The starting design was an 83-residue, mostly helical minibinder that lay against the β-strands of its target, a spore coat protein U domain-containing protein from Acinetobacter.

Target sequence: MNIMMKTLLSAAALTAFTGVAHAGNQECDTGTGTSKCHDTIPIELVVAKKCVLRADDKITVDSKTGVGTGSFWVGANANYNLLVNTTYHGQTGATGTDESYLKGSGSNTTTIPTTVTTKRGTKSINLGVAALGEPMALTTMNQYSVTVKTKNAIGSVLADKYSDLYSIDVYF

Starting design: SALEALQEKLRSIVRKYLAARTRAEKLAAVKEFLGNIERGPGVTDEDIADFFFQSWEEVEPGPPSEADRAELLSVIREALAQQ

The predicted pose of the binder on its target:
Amino acid sequence: MNIMMKTLLSAAALTAFTGVAHAGNQECDTGTGTSKCHDTIPIELVVAKKCVLRADDKITVDSKTGVGTGSFWVGANANYNLLVNTTYHGQTGATGTDESYLKGSGSNTTTIPTTVTTKRGTKSINLGVAALGEPMALTTMNQYSVTVKTKNAIGSVLADKYSDLYSIDVYF
Amino acid sequence: SALEALQEKLRSIVRKYLAARTRAEKLAAVKEFLGNIERGPGVTDEDIADFFFQSWEEVEPGPPSEADRAELLSVIREALAQQ
């Protein structure tokens, strides 16, 4: 009888054993007197979190109105965190919410106080504060608008290039 | 970069939390942490704790325990209730 050699290993799991299968499927047992073996092979595909960022090359602040606008766009396959900031936000003279300044070049120490506001639709994103849980964007990128406004009328200032830098970090 | 500066700031805050000897000191550190984030729609208290733990894992040799998580959630909820 061939049953004894092959079936003794499987048939050692005869009805005398409880109907409990062990982890790793080392032992097969049934309560019906029919031996069955069962196993599983996990099948996995991992899709890593990914984002893309596109931004305007420059925001030019109009010297007559004191206003400049620009945009950036975020795509992501998961909800993401956003940090926007400027070089001068949080420094002396720009410690309030969304405050910054434009700084003169070289030895020119003149500053022009600004506010820098960032919006996605009606949602404001404050400078220097991590915005958690921004919504993923698979087919259409999320557009953010950036508005730079001088706080006061631009009076008599030295002729120069006054500058700041707006930074955008997208991360998970 | 701005992100690197924020991440160092958050690590410093987490170090204050870990060095704290009292609940009041832990609460103060968490309030400081909350001042550096803005919660979007659907962000839970647990998501905030997970974000805190991202900085924790940069300053501690191992992952936080379940007890560490339970305590942090309690402190976060207390801090949010006092806003």

From the binder's first helix, L3 rested against target L83, D169 and Y171, with a backbone hydrogen bond to D169, while L6 leaned on target L83. Binder N36, E38 and G40 paired backbone to backbone with target A130 and L132, and binder I37, V43 and F51 gathered around the L132 side chain. F51 also reached target Y171. All structures and binding effects described here were predicted by computer, not measured.

The first variant was L3E+A24E. L3 had contacted target L83, D169 and Y171, whereas A24 had no consistent contact with the target. The pair was predicted to destabilize the complex severely, and no reliable pose emerged. A carboxylate would plausibly suit neither the greasy L83 nor the acidic D169, though A24E may have contributed.

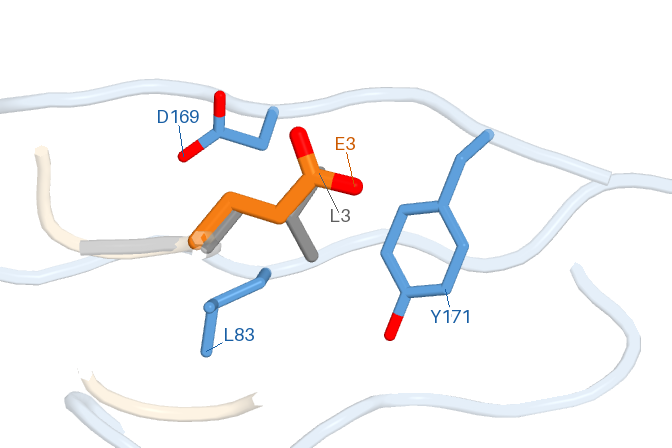
L3E beside target L83, D169 and Y171, with the old side chain gray, the new one orange and target residues blue. Each close-up shows one of several predicted models, with close polar atoms joined by dashes; the text follows the consensus of the predictions, so the two can differ.

L3A changed the same leucine alone, shortening the side chain that lay across those target residues. It scored far below the starting design and could not be placed with confidence. Alanine adds no charge, so the loss of hydrophobic bulk was the likely cause.

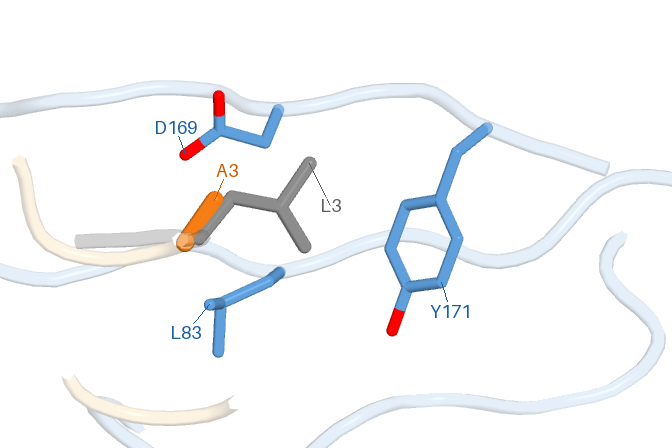
L3A with target L83, D169 and Y171.

I37M replaced the isoleucine in the binder's short strand, which touched target L132. The variant underperformed in silico. Methionine still met L132, and binder E38 gained a hydrogen bond to target N126, but binder F51 lost contact with target Y171. The β-branched isoleucine may have held the strand and its neighbors in better order.

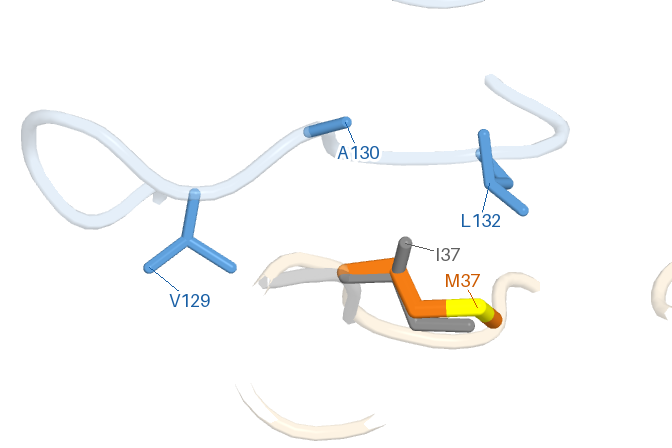
I37M near target V129, A130 and L132.

In L6I+G35M, the original leucine had rested on target L83 and the glycine, in helix 2, had only grazed target V129. This variant fell far below the starting design in silico, without a trustworthy pose. Branching near the helix backbone or added bulk at position 35 could each have spoiled the fit.

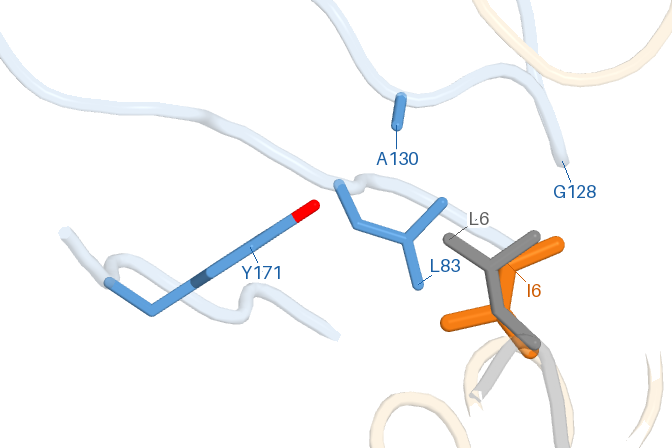
L6I among target L83, G128, A130 and Y171.

E38F altered a strand residue whose backbone bonded to target A130 and L132. A large destabilization was predicted, and the binder's placement became uncertain. Phenylalanine has the same backbone groups, so its ring may have been too bulky to let the strands meet.

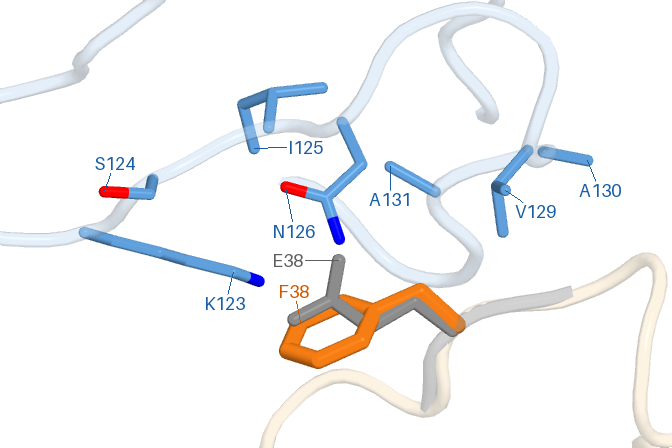
E38F alongside target K123 to N126 and V129 to A131.

Q54I exchanged a helix 3 glutamine that just brushed target F172. It scored below the starting design and gave no dependable pose. So faint an original contact did little to explain the result, although isoleucine is somewhat less suited to a helix.

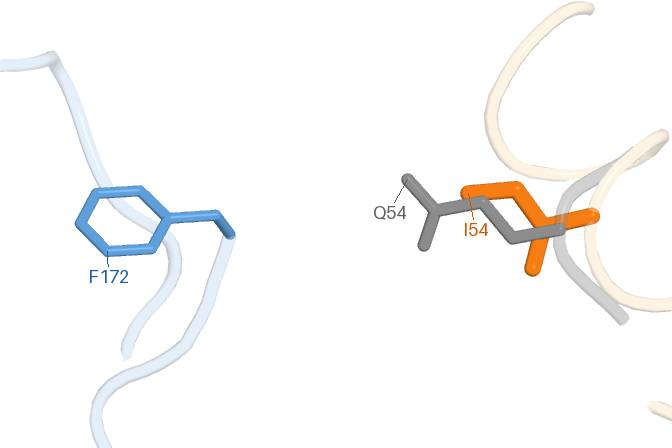
Q54I next to target F172.

L6K put a lysine where leucine had leaned on target L83. It underperformed by a wide margin in silico, with no convincing docked arrangement. A flexible, charged side chain was probably costly to bury against the target leucine.

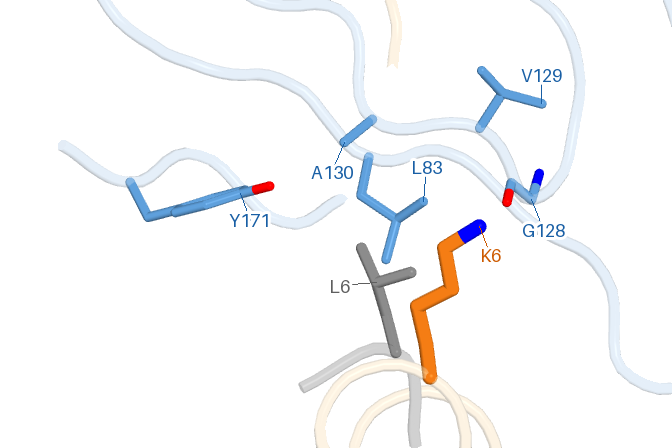
L6K, laid onto the earlier design's pose, with target L83, G128, V129, A130 and Y171.

N36H+E38A changed two residues of the paired segment, where N36 bonded through its backbone to target A130, and E38 to A130 and L132. The combination was predicted to stabilize the complex and became the current lead. Both new residues kept the same backbone bonds, so the contacts did not account for the gain. A small side chain at 38 would fit with the E38F result, but neither mutation could be credited separately.

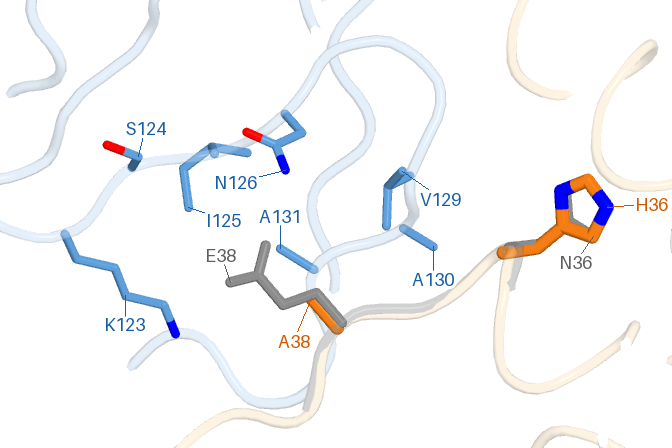
N36H and E38A with target K123 to N126 and V129 to A131.

On that background, L6H again replaced the leucine against target L83. The variant scored far above the current lead and was carried forward. Histidine kept the L83 contact, reached target A130 and formed a hydrogen bond to the backbone of target G128. Its flat, largely uncharged ring may suit a site where a nonpolar side chain borders exposed backbone, covering the surface as lysine apparently could not.

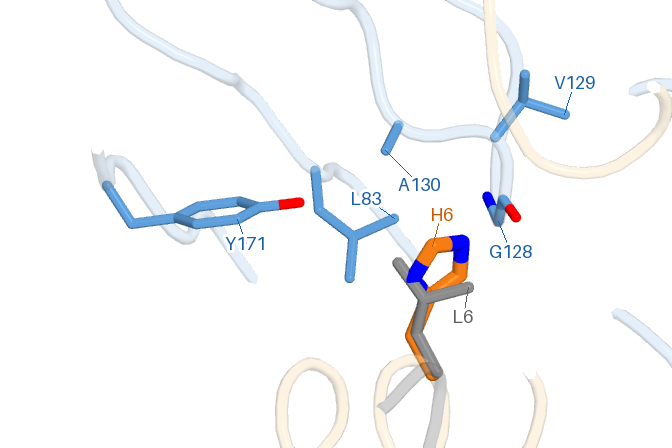
L6H among target L83, G128, V129, A130 and Y171.

L3G removed the side chain that spanned target L83, D169 and Y171. The complex was predicted to be much less stable. Glycine only skimmed target L83, S167 and D169. Binder A2 now met target N85 and T86, and H6 traded its A130 contact for one with G128, suggesting that the helix had shifted. As with L3A, lost hydrophobic contact was the likely cost, perhaps compounded by a floppier helix.

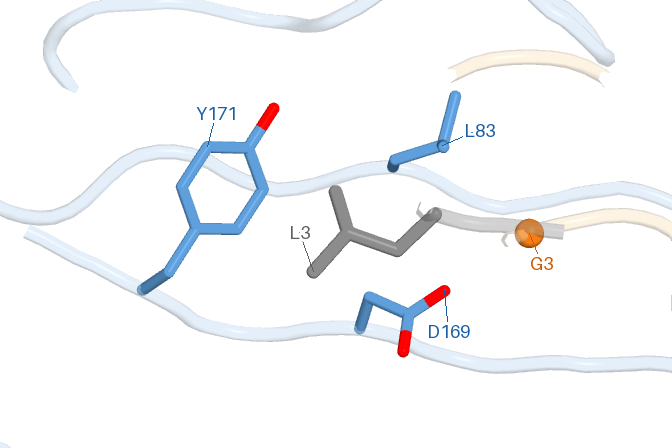
L3G with target L83, D169 and Y171.

G40I+P41T altered the loop after the strand, where G40 shared a backbone bond with target L132 and P41 lightly touched target K123 and G133. It scored far below the current lead, and its pose was unresolved. Isoleucine may have crowded the turn, or the loop may have needed proline's rigidity.

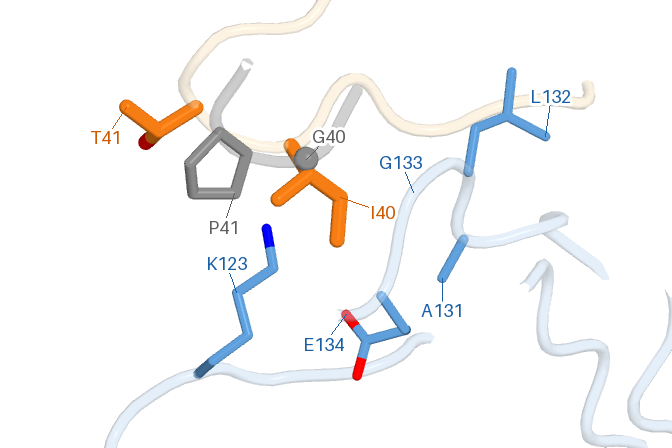
G40I and P41T near target K123 and A131 to E134.

In H36G+V75L, the histidine had been backbone-bonded to target A130, while the helix 4 valine made no lasting target contact. The variant badly underperformed the current lead in silico. The bond to A130 survived and L75 stayed off the interface, leaving the drop unexplained by contacts. Glycine might have loosened the end of helix 2, or leucine might have disturbed the binder's fold.

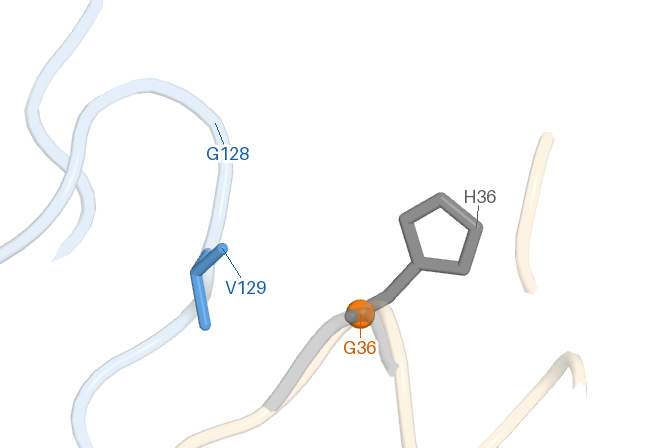
H36G beside target G128 and V129.

V43I added a carbon to a loop valine lying against target L132. This mutation was predicted to destabilize the complex. Isoleucine kept L132 and also touched target G133, but the extra contact may have reflected crowding in a space that valine already filled.

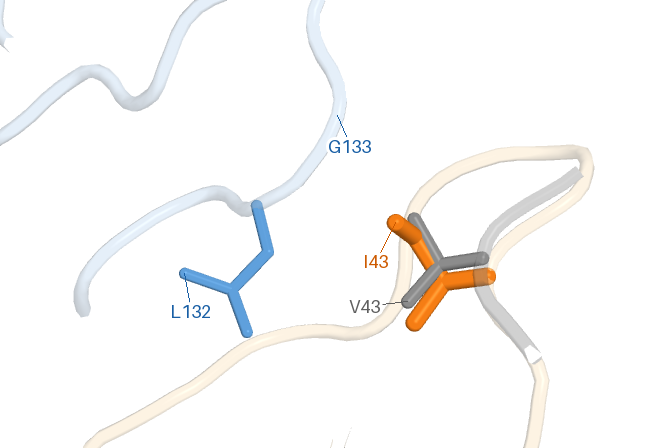
V43I with target L132 and G133.

A2V+F51Y combined changes in helices 1 and 3. A2 had made glancing contact with target L83, N85, S167 and D169, and F51 had sat against target L132 and Y171. The variant scored about level with the current lead and was not retained. V2 pressed on target L83, N85 and S167, and Y51 added a hydrogen bond to Y171. However, binder L3 lost L83, and H6 lost both A130 and its bond to G128, so gains and losses may have canceled.

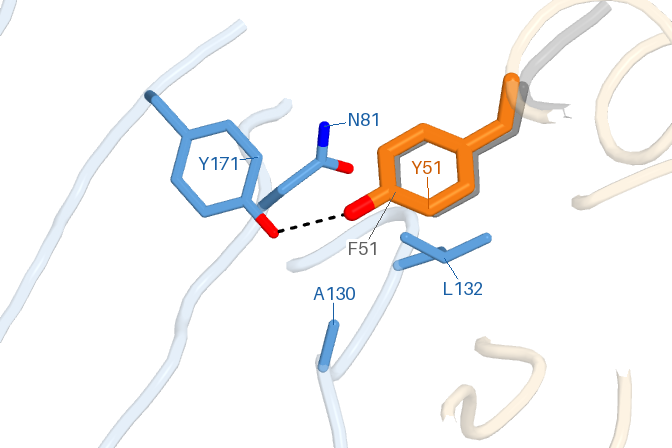
F51Y, from the double variant, with target N81, A130, L132 and Y171.

F51Y alone added a hydroxyl to the ring between target L132 and Y171. It outperformed the current lead in silico and took its place. Tyrosine preserved both contacts and hydrogen-bonded to Y171, the likely source of the gain. H6 again lost A130 and the G128 bond, so its benefit may not have depended on them. Binder L3 kept L83 this time, suggesting that A2V had offset the tyrosine by displacing that leucine.

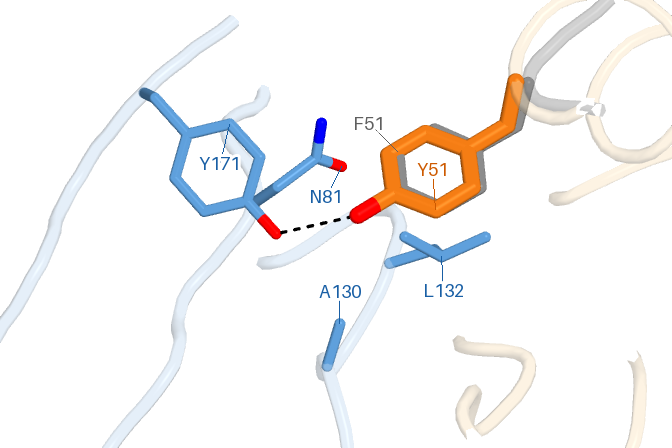
F51Y with target N81, A130, L132 and Y171.

G40A added a methyl group to the glycine whose backbone bonded to target L132. The variant scored below the current lead. Alanine kept the bond and touched target G133, but binder V43 came away from L132. Together with G40I+P41T, this suggested that the turn had little room for a side chain.

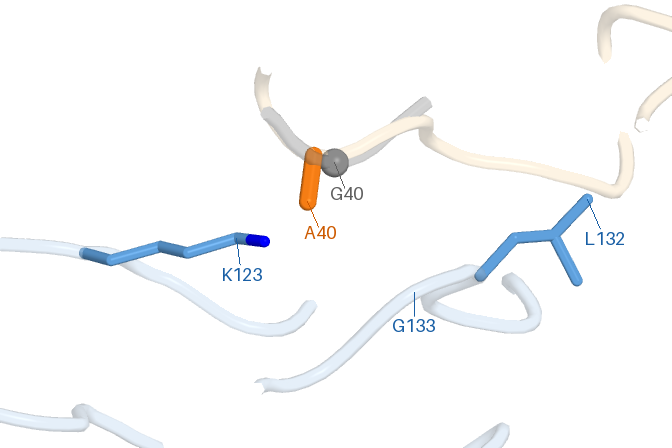
G40A near target K123, L132 and G133.

The best design overall carried L6H+N36H+E38A+F51Y. It scored far above the starting design, with a confidently predicted interface.

Final design: SALEAHQEKLRSIVRKYLAARTRAEKLAAVKEFLGHIARGPGVTDEDIADYFFQSWEEVEPGPPSEADRAELLSVIREALAQQ

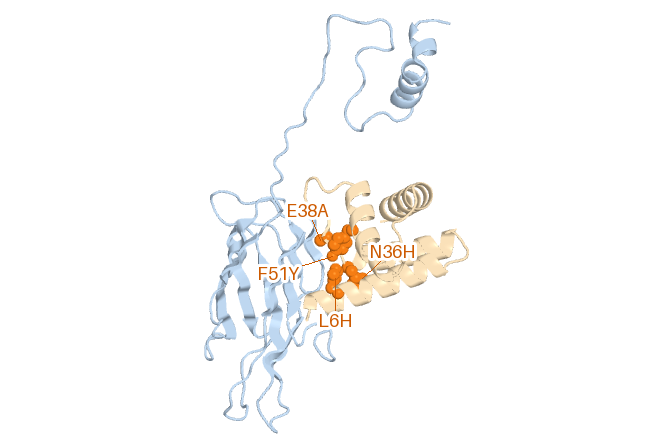
The whole final complex, with the target pale blue, the binder pale orange and side chains that differ from the start as orange spheres.

The predictions favored a binder that paired its backbone with target A130 and L132 and covered the nonpolar side chains of target L83, L132 and Y171. In the first helix, that meant a full-sized hydrophobic leucine at position 3 and a histidine ring at 6. Along the paired segment, it meant histidine at 36 and a small alanine at 38, which arrived together, and glycine at 40. Around target L132, the preferred residues were the β-branched I37 and V43, plus Y51, whose hydroxyl could bond to target Y171.

The predictions argued against shrinking position 3, placing charge at 3 or 6, putting a bulky ring at 38, adding size at 40 or 43, and using methionine at 37 or isoleucine at 54. Added contacts were no guarantee of a better predicted complex, especially when they came at the expense of existing ones with target L83, L132 or Y171.